The target is a UVR domain-containing protein from the Microgenomates group.

Target sequence: MLTNQTREGIRRMGVIISGPKDKQEYYKAEAEKLRRQADEVEKIENYPEAKRLRALASQLDTKAEIIEDQLKSI

Starting binder: SHPLVRQARRDVKTVIADGDKKAKKAKSPDDHDRIVTNAAAILAGRIATLMNKARAAGDKRVWTQLNNILQDGLEEIIDFFDAQ

Modelled complex:
Amino acid sequence: MLTNQTREGIRRMGVIISGPKDKQEYYKAEAEKLRRQADEVEKIENYPEAKRLRALASQLDTKAEIIEDQLKSI
Amino acid sequence: SHPLVRQARRDVKTVIADGDKKAKKAKSPDDHDRIVTNAAAILAGRIATLMNKARAAGDKRVWTQLNNILQDGLEEIIDFFDAQ
């Protein structure tokens, strides 16, 4: 039989991988969507909106990279 | 099914089988728990690698399936080695 400490440690491994990964995936997916929207508005020459959307996408990519770097250090 | 999902399911079976071999040679209850913790860590690392590949490909559905396999696999490790 395993100790409760060992069971909790094993379950914590799953929580650590699951939680940050979900958030990382969400930020990357949203950044991609914003860039596709920026491409569409650029086609109709709305360059200020395209720039705004790409800046937002870059902010989301930065959040995802911070999570990725934290996970690599484990 | 997706190749990453198939690989994750194989990894669960392989890690449990390899962990079982080592755990049968455990010298003490503490040694047994250390061996099982190491098996769980190996599984977590292998499936995290597969999840990174799914994320890089933008495949949310496969990523979610892999995360479910990870959680279920860690619980299967607990259940299997609690019965020992």

Every structure and outcome here is computed, reflecting a prediction model's judgment of the interface rather than any laboratory measurement.

## Variant 1

What happens when binder Met51, in helix 2, changes to Ala and Phe81, in helix 3, to His?

Predicted affinity falls. Met51 originally rests against target Ile17, and Phe81 against target Leu2. Losing hydrophobic surface may be the cause, but the variant cannot be placed reliably on the target, and neither mutation is tested alone.

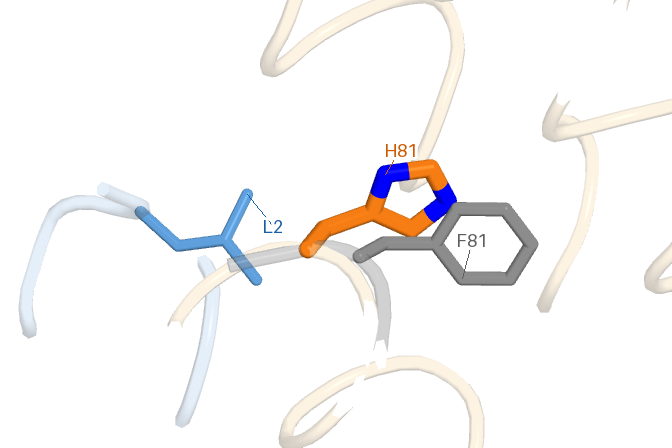
Binder Phe81 to His beside target Leu2, with the old side chain gray, the new one orange and the target blue. Each close-up shows one of several predicted models, with close polar atoms joined by dashes; the description keeps to bonds found in a majority of the models.

## Variant 2

How does the binder fare with Asp33 to Glu in helix 2 and Leu74 to Met in helix 3?

It is predicted to bind more weakly. Glu33 keeps the hydrogen bonds to target Thr3 and Thr6, while Met74 retains target Ile10 and Met13 and adds Gly14. These contacts do not explain the loss.

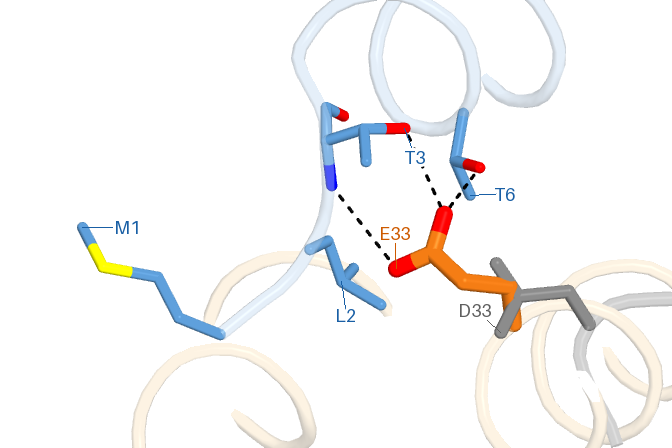
Binder Asp33 to Glu near target Leu2, Thr3 and Thr6.

## Variant 3

What follows from Ala48 to Val and Asn52 to Gln, both in binder helix 2?

Predicted binding is reduced. Val48 keeps alanine's contact with target Ile17 and also reaches target Ile74, whose backbone accepts a hydrogen bond from the previously unengaged binder position 52. Added contacts evidently do not guarantee improvement.

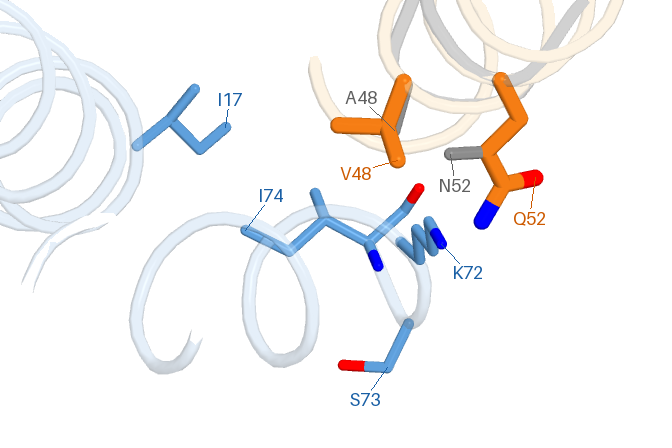
Binder Ala48 to Val and Asn52 to Gln near target Ile17 and Ile74, with the old binder superimposed.

## Variant 4

What is the effect of binder Met51 to Phe with Lys60 to Leu, in helix 3?

The pair gives a predicted loss. Phe51 gives up methionine's packing against target Ile17 and only grazes Ser18. Leu60 meets target Tyr26 and Glu30, where lysine had no lasting partner. The binder also shifts, so the cause is hard to assign.

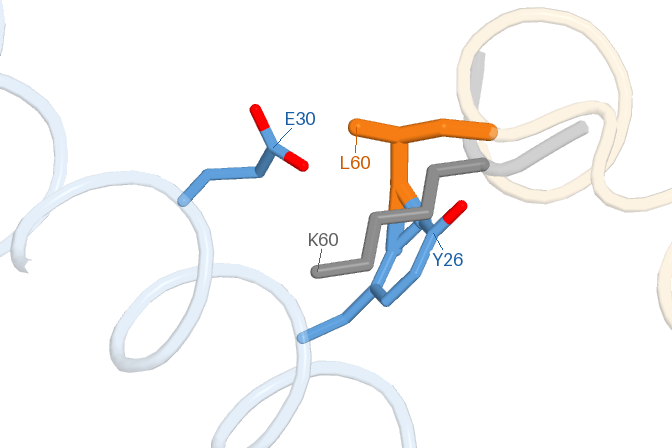
Binder Lys60 to Leu near target Tyr26 and Glu30, with the old binder superimposed.

## Variant 5

What does Gln71 to Asp do in binder helix 3?

Predicted affinity rises, making this the running best. Gln71 hydrogen-bonds to the backbone of target Gly14, whereas Asp71 forms a salt bridge with target Lys23 and a hydrogen bond with Tyr27. The binder repositions: its Arg55 pairs with target Asp22, while its Met51 and Leu70 leave target Ile17. The new charge pairs plausibly outweigh the lost packing.

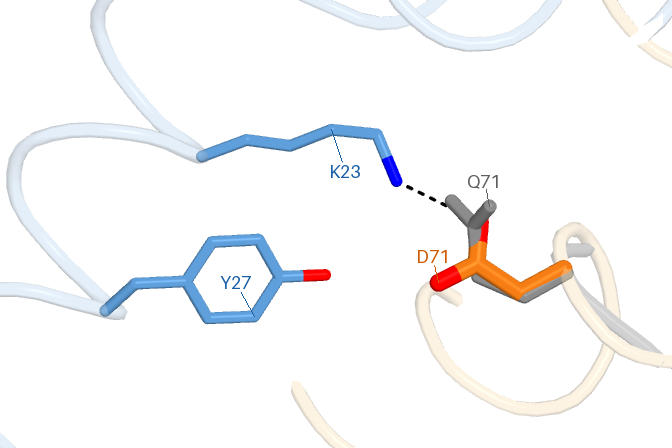
Binder Gln71 to Asp near target Lys23 and Tyr27, with the old binder superimposed.

## Variant 6

With Asp71 carried forward, what comes of binder Asp33 to Leu?

Predicted binding is essentially unchanged. Leucine lies against target Thr6 but loses aspartate's contact with Leu2 and its hydrogen bonds to Thr3 and Thr6. Those bonds therefore seem to offer little net benefit.

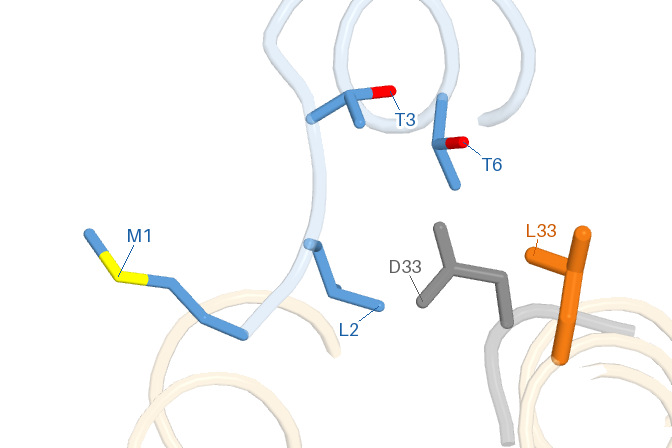
Binder Asp33 to Leu near target Leu2, Thr3 and Thr6.

## Variant 7

How does Leu70 to Ile, in binder helix 3, compare with the running best?

It is predicted to weaken binding. Leu70 only brushes target Gly14 and Ser18. Ile70 settles against target Ile17, but binder Ala48 loses target Ser18. Branching nearer the backbone may alter the fit unfavorably in this particular sequence.

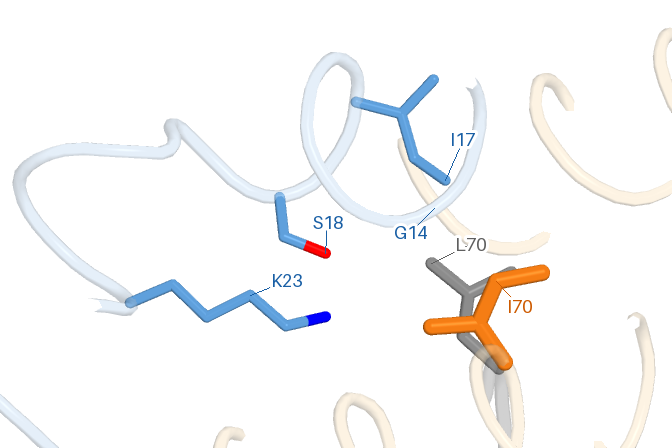
Binder Leu70 to Ile among target Gly14, Ile17, Ser18 and Lys23.

## Variant 8

What happens with Asn68 to Lys in binder helix 3?

Predicted affinity holds about level, and the mutation is not kept. Asn68 has no stable partner, while lysine lightly touches target Tyr26. Binder Asn67 gains contact with that ring, but binder Ala48, Met51 and Trp63 lose contacts, so the changes may cancel.

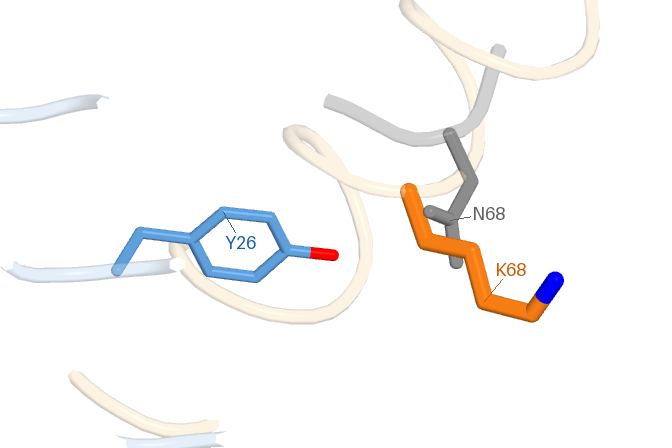
Binder Asn68 to Lys beside target Tyr26.

## Variant 9

What does Asp59 to Asn do in a binder loop?

It leaves predicted binding about the same, and the running best stands. Neither side chain engages the target consistently, which probably explains why removing the charge matters little.

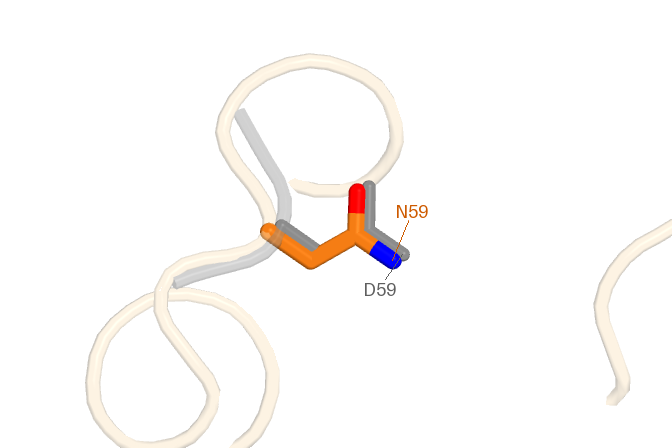
Binder Asp59 to Asn, with no target residue close enough to draw.

## Variant 10

What results from combining binder Asp33 to Leu and Leu70 to Ile?

The combination is predicted to bind more tightly, and both mutations join Asp71 in the running best. Leu33 again sheds the hydrogen bonds and keeps target Thr6. Ile70 skims target Gly14 and Ser18, as leucine does, plus Lys23. Separately these mutations are neutral and unfavorable, respectively, and the contacts do not explain their joint benefit.

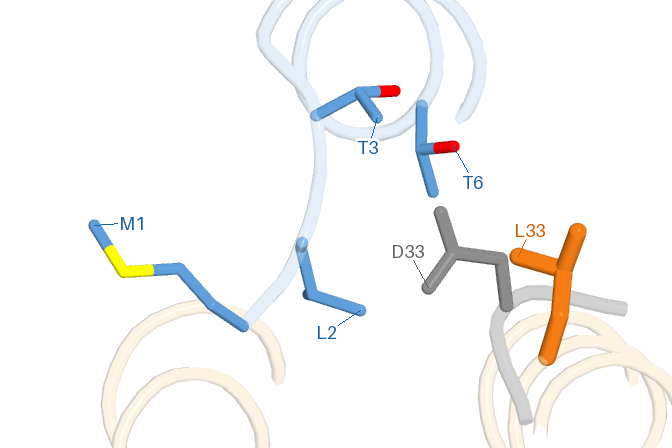
Binder Asp33 to Leu beside target Met1, Leu2, Thr3 and Thr6.

## Variant 11

How does the running best respond to Leu74 to Val in helix 3?

Predicted affinity falls sharply. Leucine nestles against target Ile10, whereas valine meets Arg11 instead. Binder Leu33, Ala40 and Ala48 also lose target Thr6, Ile10 and Ile17, respectively. The shorter side chain seems to unsettle packing across both helices.

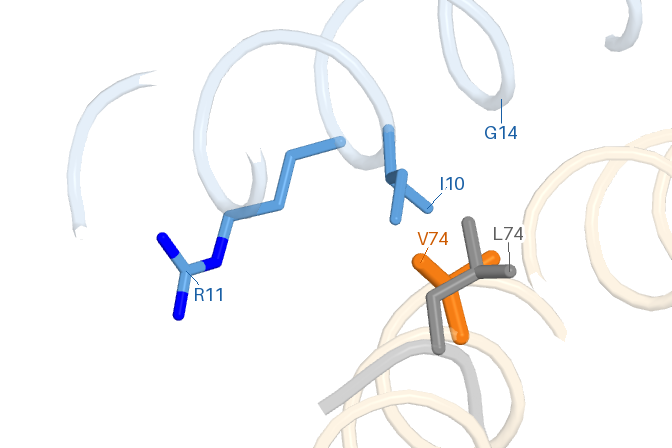
Binder Leu74 to Val near target Ile10, Arg11 and Gly14.

## Variant 12

What is the effect of Ala41 to Glu in binder helix 2?

There is a large predicted loss. Both residues contact target Met13, but glutamate puts a charge against that nonpolar side chain, which is probably costly. Farther away, binder Trp63 and Asn67 lose their packing with target Lys23, and Asn67 its hydrogen bond to target Tyr27.

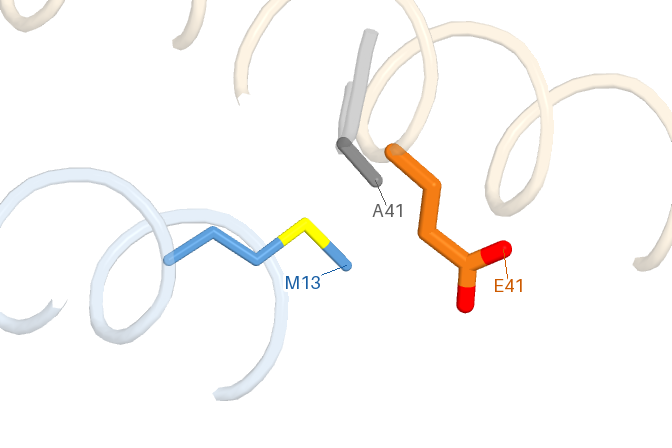
Binder Ala41 to Glu beside target Met13.

## Variant 13

What follows from Asn67 to Asp in binder helix 3?

Predicted binding is greatly reduced. Asn67 hydrogen-bonds to target Lys23 and Tyr27, while the variant yields no dependable arrangement to inspect. Aspartate lacks the amide's hydrogen-bond donor and adds negative charge a turn from binder Asp71, either of which might be responsible.

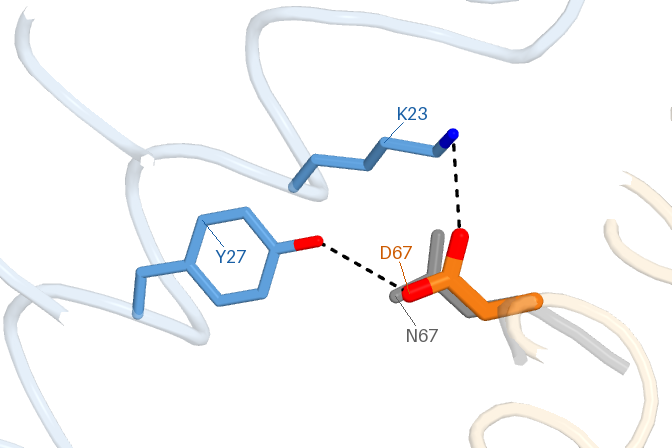
Binder Asn67 to Asp near target Lys23 and Tyr27.

## Variant 14

What does Gln84 to Glu do at the binder's C-terminus?

The variant is predicted to bind more weakly. Either residue makes only glancing contact with target Met1. Binder Asp82 regains target Leu2 while binder Ala41 loses target Met13, leaving no clear explanation.

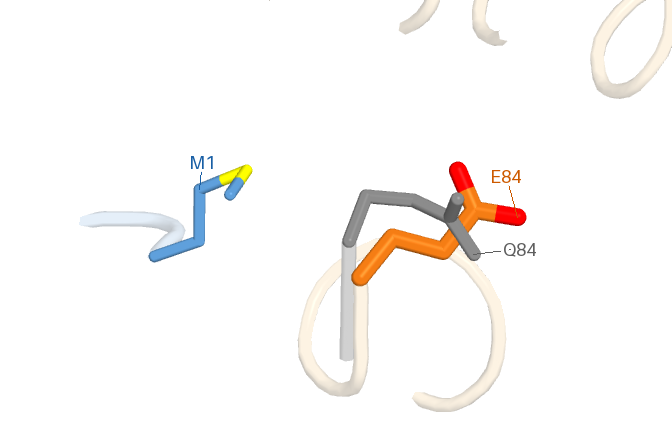
Binder Gln84 to Glu beside target Met1.

## Variant 15

How does Asn68 to Lys fare in a binder carrying Leu33, Ile70 and Asp71?

Predicted binding is improved, and this becomes the running best. Previously unengaged, position 68 now makes a hydrogen bond through its backbone to target Tyr26. Binder Ile47 and Met51 gain target Ile17, and binder Ala40 gains target Met13, though some other packing is lost. Since the mutation is neutral in variant 8, the benefit probably reflects overall fit more than lysine's charge.

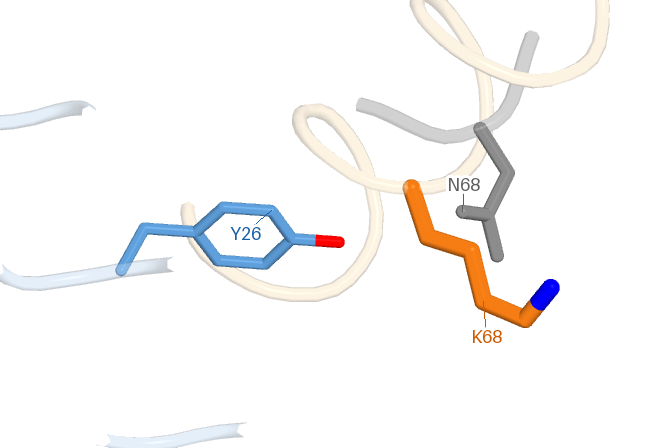
Binder Asn68 to Lys near target Tyr26.

## Variant 16

What happens when binder Asp71 changes to Glu?

The mutation is predicted to weaken binding severely. Glutamate keeps the hydrogen bond to target Tyr27, but its salt bridge moves from target Lys23 to Lys63, and binder Lys68 loses its bond to target Tyr26. With charge unchanged, side-chain length appears decisive.

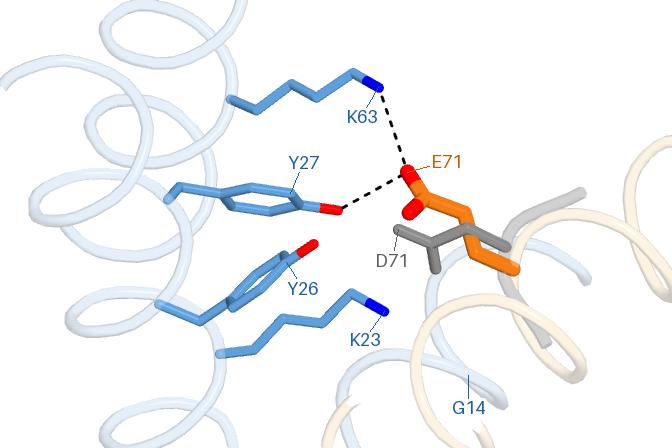
Binder Asp71 to Glu among target Lys23, Tyr26, Tyr27 and Lys63.

## What the target wants

The best design is variant 15, a large predicted gain over the start. It carries Asp33 to Leu, Asn68 to Lys, Leu70 to Ile and Gln71 to Asp.

Final binder: SHPLVRQARRDVKTVIADGDKKAKKAKSPDDHLRIVTNAAAILAGRIATLMNKARAAGDKRVWTQLNKIIDDGLEEIIDFFDAQ

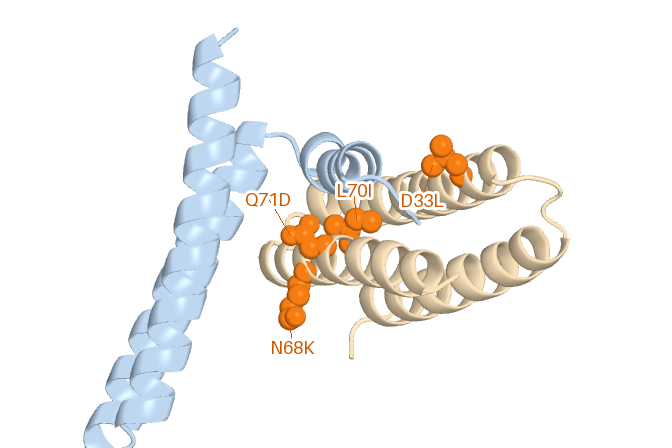
The final complex, with the target pale blue, the binder pale orange and the mutated side chains as orange spheres.

The predictions favor a nonpolar face over target Ile10, Met13 and Ile17. The binder supplies it with small alanines at 40, 41 and 48, alongside the larger Ile47, Met51, Ile70, Leu74 and Ile78.

Beside that face, they favor closely fitted polar groups: the binder's short, acidic Asp71 for target Lys23 and Tyr27, and its neutral Asn67 for target Ser18 and Lys23. Binder Arg55, Glu75 and Asp82 form modelled salt bridges with target Asp22, Arg11 and Arg7, respectively, though no variant tests them. Binder Leu33 and Ile70 help as a pair, and Lys68 helps only once they are present.

In the binder, the predictions most strongly disfavor an acid at 41 or 67, shortening Leu74 to Val, and lengthening Asp71 to Glu. Replacing Met51 also looks risky, though it is never tested alone.